The target is a DUF3499 family protein from Cryobacterium.

Target sequence: MTFRPCSRVACLEPSVATLTFDYGESLAVLGPLSGRKEPHSFDLCSRHAERTSAPQGWQLMRHRLVADDPDQ

Starting minibinder sequence: SSKKRAKYYKKVMKRLLKKLKKKDKKLYLALLLIANVLFGEGEEEEDEEVEKFADKLSPEQAVEVMAMIIVAAMGGSPEDVEAWKKFFKQ

The two are predicted to dock like this:
Amino acid sequence: MTFRPCSRVACLEPSVATLTFDYGESLAVLGPLSGRKEPHSFDLCSRHAERTSAPQGWQLMRHRLVADDPDQ
Amino acid sequence: SSKKRAKYYKKVMKRLLKKLKKKDKKLYLALLLIANVLFGEGEEEEDEEVEKFADKLSPEQAVEVMAMIIVAAMGGSPEDVEAWKKFFKQ
Repeated sequence: MTFRPCSRVACLEPSVATLTFDYGESLAVLGPLSGRKEPHSFDLCSRHAERTSAPQGWQLMRHRLVADDPDQ
Repeated sequence: SSKKRAKYYKKVMKRLLKKLKKKDKKLYLALLLIANVLFGEGEEEEDEEVEKFADKLSPEQAVEVMAMIIVAAMGGSPEDVEAWKKFFKQ
């Protein structure tokens, strides 16, 4: 059984997203939780994923992970 | 406590980042992003002991210490420190 808690220190929430880096392009990508733990990436809960920002000079691409699509 | 340790790591990370700002801006910004993700945005109060520690380090030593902090924050092993250092040398 594998648990992937949020990478933010002191956060105990389960992760819903994975933040990855393309270091060569100064690009951070926030997307769906990866199928397995990836090296050099950070898993984030919903709150911390939404609060993630990139410093000036880096780009952050957000893939919307929580579409309200189920039973509406 | 883990809460006090996290605040200490944030102070150390943010201070060590200053050693990279003029030397390697790309790496500085990458590590700043990582520090914000792990420990939160914003500044911590200045800490004289942290400043003395950080001021003694070369830029290369600063990168190593920051890699150690990242690994410690994520619950990793000493082998992961070298992997992070290699990742930053791309």

All structures and effects of substitutions described here were computed, not measured.

## Mutant 1: Leu38Phe

Judged against the starting sequence, Leu38Phe weakened predicted binding. In the binder's second helix, Leu38 lay against target Ser7 and Phe42 and shared a backbone hydrogen bond with target Val9. Phenylalanine kept all of this, so the contacts did not explain the loss. Leucine stayed.

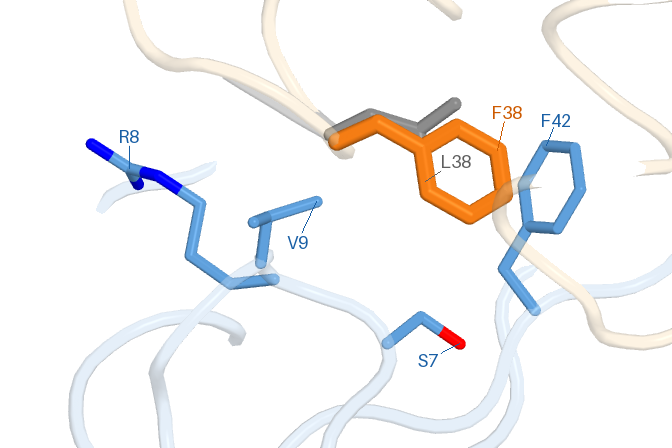
Leu38Phe, with the old side chain in gray, the new one in orange, and target Ser7, Arg8, Val9 and Phe42 in blue. Throughout, dashed lines are the polar contacts of just the one model drawn; the text goes by what most predictions agree on, which may be fewer bonds.

## Mutant 2: Lys26Arg/Leu33Phe

Between Lys26Arg/Leu33Phe and the parent sequence, the predicted advantage went to the mutant. Both positions lie in helix 2. Phe33 kept leucine's contacts with target Phe21, Ala54, Pro55 and Trp58 and also reached Ala28, Thr52 and Ser53, suggesting a better-filled, largely hydrophobic pocket. Arg26 kept lysine's packing and hydrogen bond to target Tyr23 but lost Gly24, while binder Leu29 left target Pro55 and Trp58. Both substitutions were carried forward, though this comparison could not divide the credit.

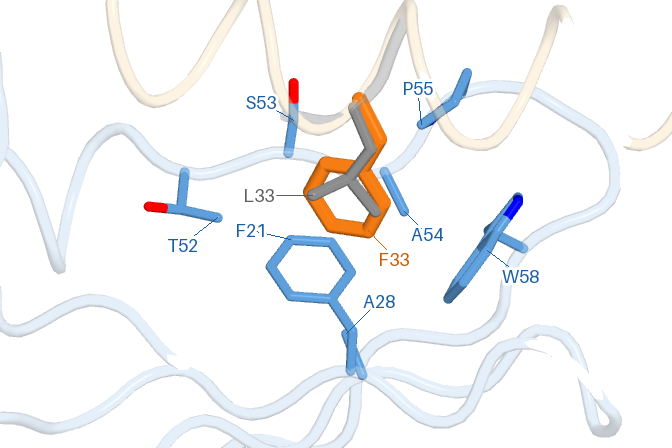
Leu33Phe among target Phe21, Ala28, Thr52, Ser53, Ala54, Pro55 and Trp58.

## Mutant 3: Phe33Met

Phe33Met was informative because it impaired predicted binding. Methionine picked up target Leu19 but gave up Thr52, Ser53 and Trp58. Although binder Leu29 returned to target Pro55 and Trp58, a flexible chain probably filled the pocket less well than a flat ring. Phe33 was retained.

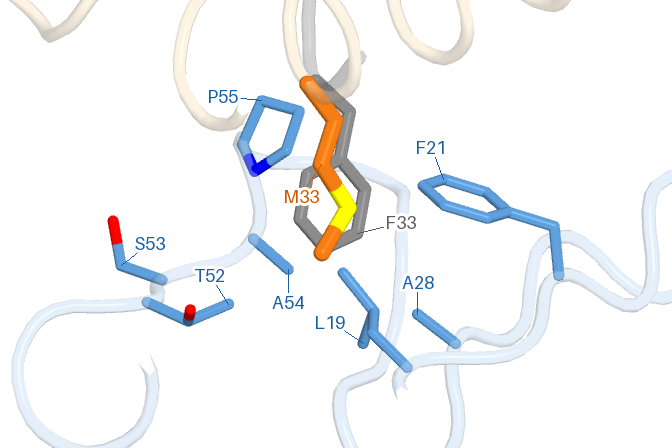
Phe33Met with target Leu19, Phe21, Ala28 and Thr52 through Pro55.

## Mutant 4: Phe33Tyr/Gln90His

With Phe33Tyr/Gln90His, the binder was predicted to hold the target less tightly. Tyr33 traded target Thr52 for Leu19. At the binder's C-terminus, Gln90 had rested on target Tyr23, whereas histidine only grazed Tyr23 and Gly24. Burying a hydroxyl may have been costly, but either substitution could have been responsible, and neither was kept.

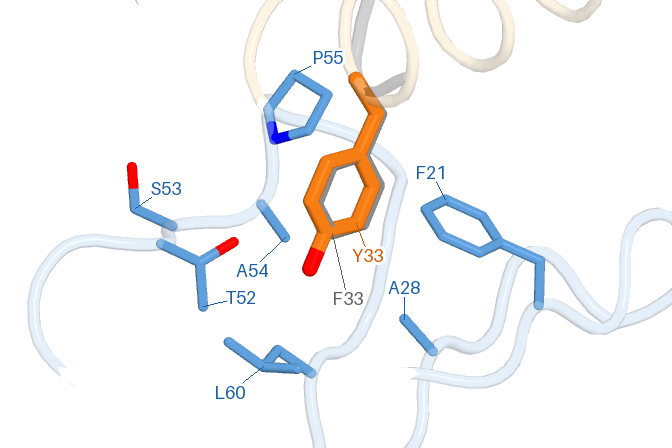
Phe33Tyr with target Phe21, Ala28, Thr52 through Pro55, and Leu60.

## Mutant 5: Phe39Lys

Given Phe39Lys, expected binding was greatly diminished. Phe39, in helix 2, had covered target Val9, while the lysine could not be placed reliably. A charged side chain was presumably a poor partner for valine's hydrocarbon surface, and the parent sequence stood.

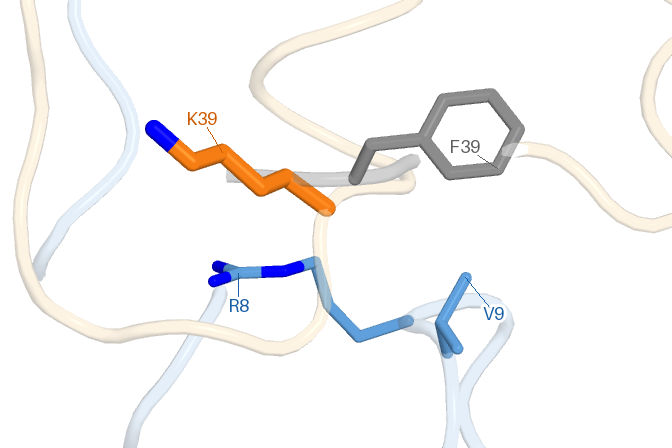
Phe39Lys beside target Arg8 and Val9.

## Mutant 6: Ala30Gly

Carrying Ala30Gly, the modelled complex appeared more stable than that of the parent sequence. Alanine in helix 2 had touched target Tyr23 and Trp58, whereas glycine merely brushed Trp58. Target Tyr23 gained a backbone hydrogen bond from binder Leu27 and packing from Phe88, while losing Gln90. Glycine usually destabilizes a helix, but removing the methyl may have let the tyrosine settle better. Gly30 was carried forward.

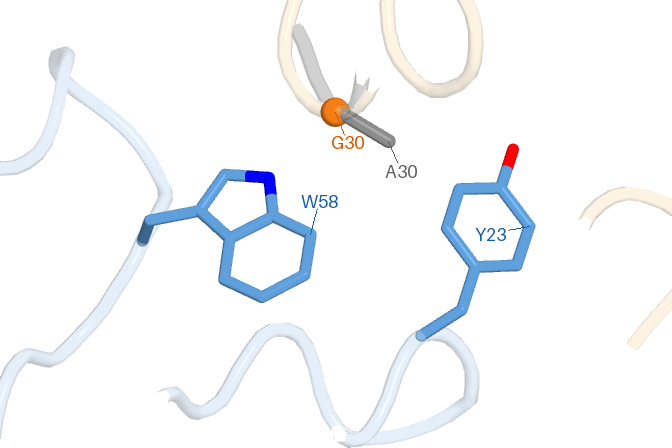
Ala30Gly with target Tyr23 and Trp58.

## Mutant 7: Trp84Val

Relative to the parent sequence, Trp84Val reduced predicted binding. Trp84 in helix 5 had spanned target His40 and Phe42. Valine, probably too short to reach, made no consistent contact, and binder Val37 also lost its hold on target Phe42. Tryptophan stayed.

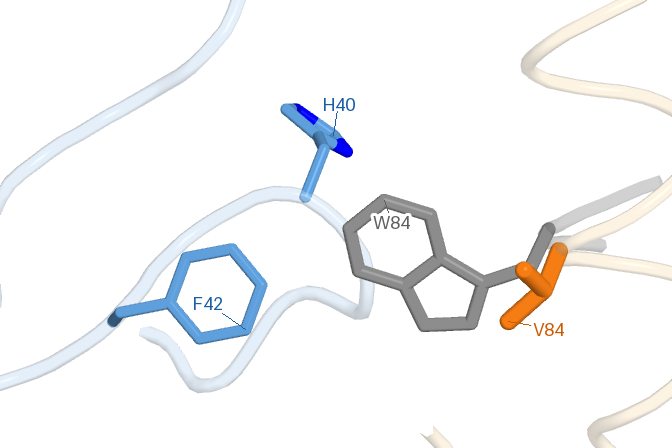
Trp84Val with target His40 and Phe42.

## Mutant 8: Ala83Asp

Setting Ala83Asp against the parent sequence, the prediction favored the mutant. Ala83 in helix 5 had made a backbone hydrogen bond to target His40, which aspartate scarcely reached, and binder Leu29 regained target Pro55. A carboxylate near histidine might help electrostatically, but the contacts offered no clear explanation. Asp83 joined the parent sequence.

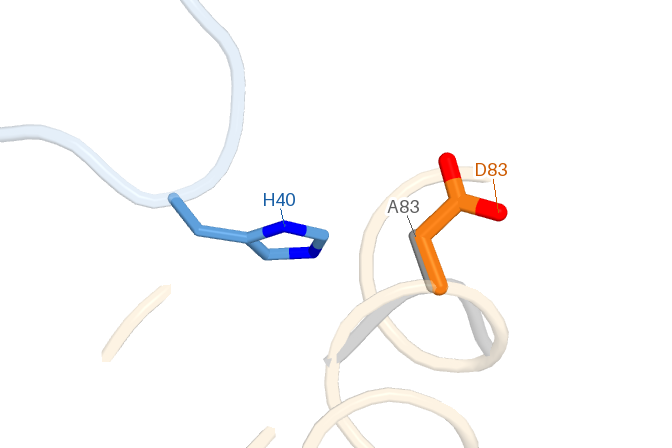
Ala83Asp near target His40.

## Mutant 9: Phe88Trp

Phe88Trp deserved a look because it lowered predicted affinity. Either ring lay against target Tyr23 from helix 5, so the larger indole found no new partner. Meanwhile, Ile70 in binder helix 4 lost target Phe42, perhaps because the added bulk shifted the helices. Phe88 was kept.

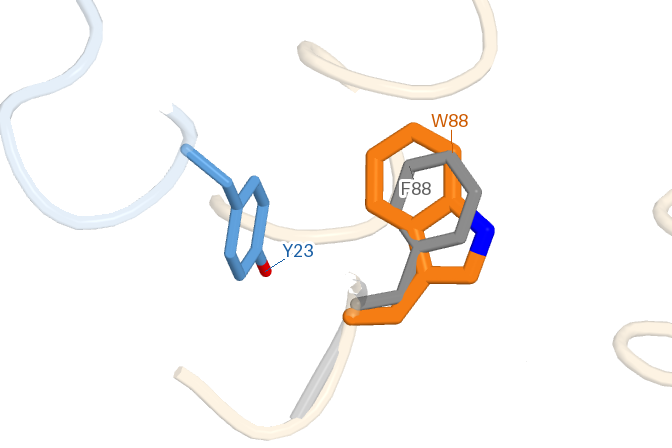
Phe88Trp beside target Tyr23.

## Mutant 10: Leu29Met/Trp84Gln

With Leu29Met/Trp84Gln, the modelled binder gripped far less tightly. Met29 in helix 2 kept target Pro55 and added Gln56, but Gln84 lost target Phe42 and only skimmed His40. Binder Arg26 gained a hydrogen bond to target Ser26 while losing its packing against Tyr23, and binder Ile70 left target Phe42. Removing the indole plausibly contributed, although Met29 was never tested alone. Both were dropped.

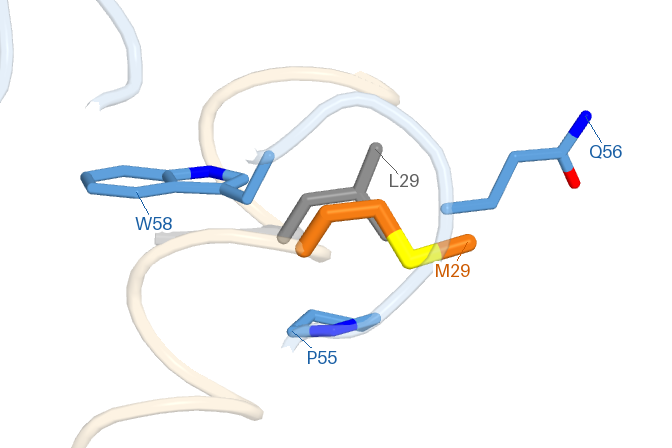
Leu29Met with target Pro55, Gln56 and Trp58.

## Mutant 11: Trp84Tyr

Given Trp84Tyr, binding was expected to weaken. Tyrosine still met target His40 but missed Phe42, suggesting that it took the breadth of an indole to cover both. New packing of binder Ala6 on target Val9 and binder Leu27 on target Tyr23 evidently did not compensate, and Trp84 remained.

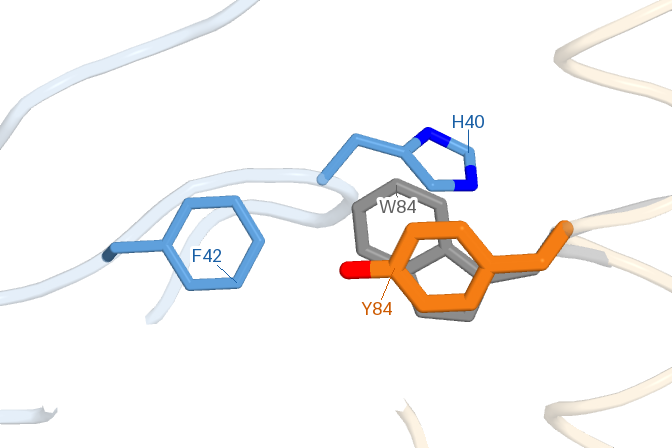
Trp84Tyr with target His40 and Phe42.

## Mutant 12: Arg26Leu

Carrying Arg26Leu, the complex was predicted to be much less stable. Arginine had lain against target Tyr23 and hydrogen-bonded to its backbone. Leucine made only glancing contact with target Tyr23, Ser26 and Trp58. Its shorter reach and lack of a side-chain donor likely accounted for the loss, and arginine stayed.

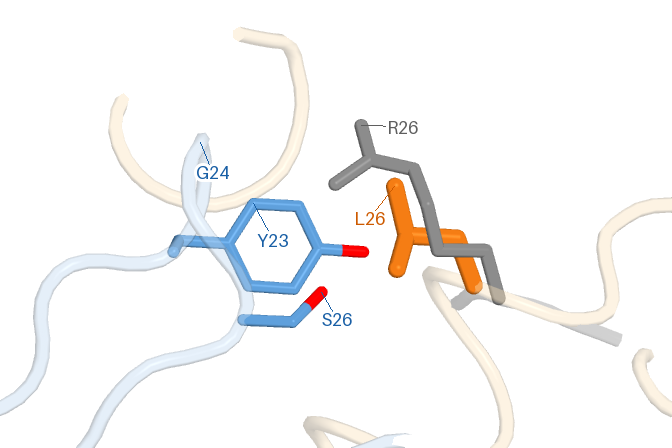
Arg26Leu with target Tyr23, Gly24 and Ser26.

## Mutant 13: Phe33Leu

Judged against the parent sequence, Phe33Leu sharply diminished predicted binding. The restored leucine touched target Phe21, Pro55 and Trp58 but no longer Ala28, Thr52, Ser53 or Ala54, and binder Val37 lost a backbone hydrogen bond to target Arg8. This reversion isolated position 33, showing that the ring mattered in its own right in this background. Phe33 was retained.

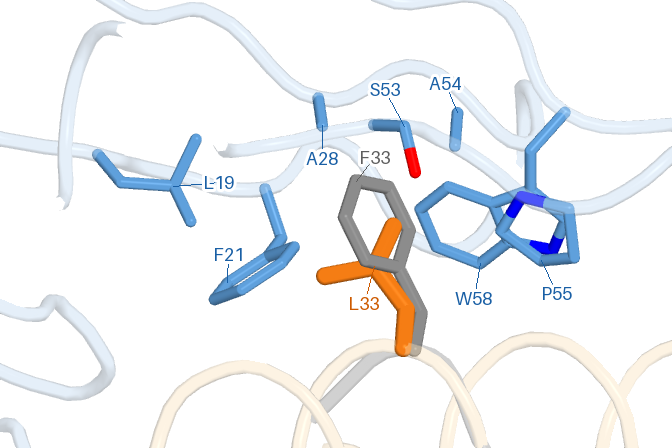
Phe33Leu among target Leu19, Phe21, Ala28, Ser53, Ala54, Pro55 and Trp58.

## Mutant 14: Leu27His/Phe88Tyr

Between Leu27His/Phe88Tyr and the parent sequence, predicted binding favored the parent by a wide margin. His27 in helix 2 preserved the backbone hydrogen bond to target Tyr23, and Tyr88 still leaned on that residue. Binder Val37 lost its bond to target Arg8, but the local contacts did not explain so large a drop. Added polarity at either position may have been unfavorable, and neither substitution was kept.

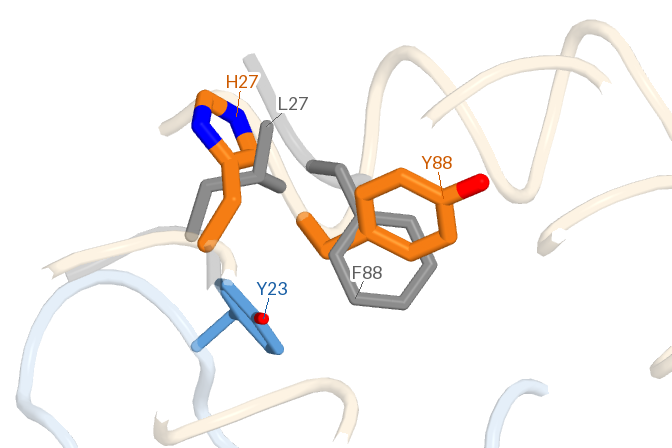
Leu27His/Phe88Tyr with target Tyr23.

## Mutant 15: Phe87Trp

Phe87Trp was of interest because it weakened computed binding. From helix 5, both rings contacted target Phe21, Tyr23 and His40. As with tryptophan at position 88, binder Ile70 came away from target Phe42, hinting that extra bulk disturbed the neighboring packing. Phe87 stayed.

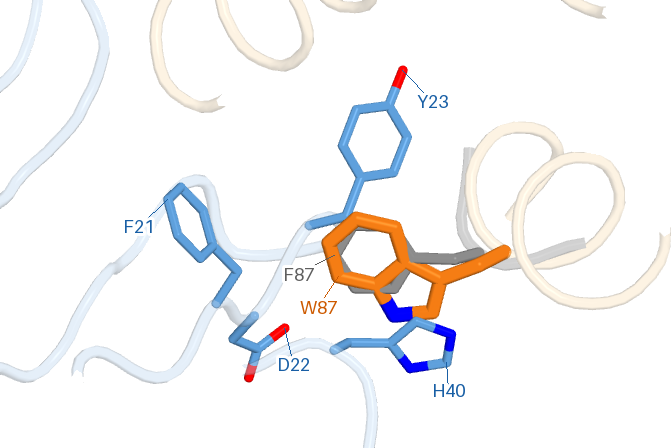
Phe87Trp with target Phe21, Asp22, Tyr23 and His40.

## Mutant 16: Arg26Lys/Trp84Val

With Arg26Lys/Trp84Val, the binder was predicted to bind far less tightly. Lys26 rested on target Tyr23 without arginine's hydrogen bond, Val84 had no lasting contact, and binder Ile70 lost target Phe42. Trp84Val alone had cost less, which suggested that lysine added to the damage, although that earlier comparison lacked Asp83. Neither substitution was adopted.

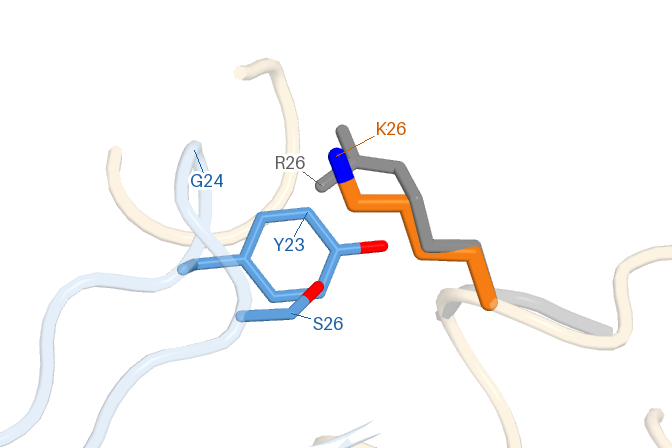
Arg26Lys with target Tyr23, Gly24 and Ser26.

## The final design

The best design was mutant 8, carrying Lys26Arg/Ala30Gly/Leu33Phe/Ala83Asp. Its predicted binding was far better than that of the starting sequence, and its interface was modelled with confidence.

Final sequence: SSKKRAKYYKKVMKRLLKKLKKKDKRLYLGLLFIANVLFGEGEEEEDEEVEKFADKLSPEQAVEVMAMIIVAAMGGSPEDVEDWKKFFKQ

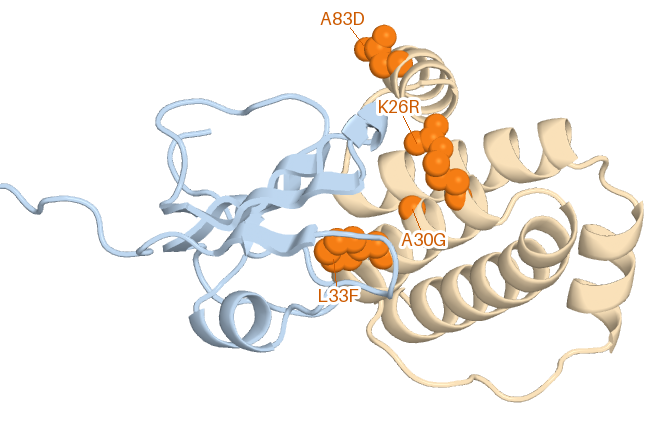
The whole final complex, with the target in pale blue, the binder in pale orange, and side chains that differ from the start as orange spheres.

## What this target wants

The predictions favor a largely hydrophobic binder face built on helices 2 and 5, with closely matched aromatic side chains. Position 33 prefers phenylalanine to leucine or methionine in the pocket around target Phe21, Pro55 and Trp58. Position 84 prefers tryptophan, which spans target His40 and Phe42, and Phe39 suits target Val9. Around target Tyr23, the favored arrangement is a long hydrogen-bond donor, arginine, at binder position 26, glycine at 30, and phenylalanines at 87 and 88. Aspartate is favored at 83, for unclear reasons.

Binder Ile34, Val37, Leu38, Ile70 and Met74 also surround target Phe42, while backbone hydrogen bonds tie positions 37 and 38 to target Arg8 and Val9; of these positions, only 38 was varied. The predictions argue against enlarging positions 38, 87 or 88, shrinking 33 or 84, and placing lysine at 39 or leucine at 26.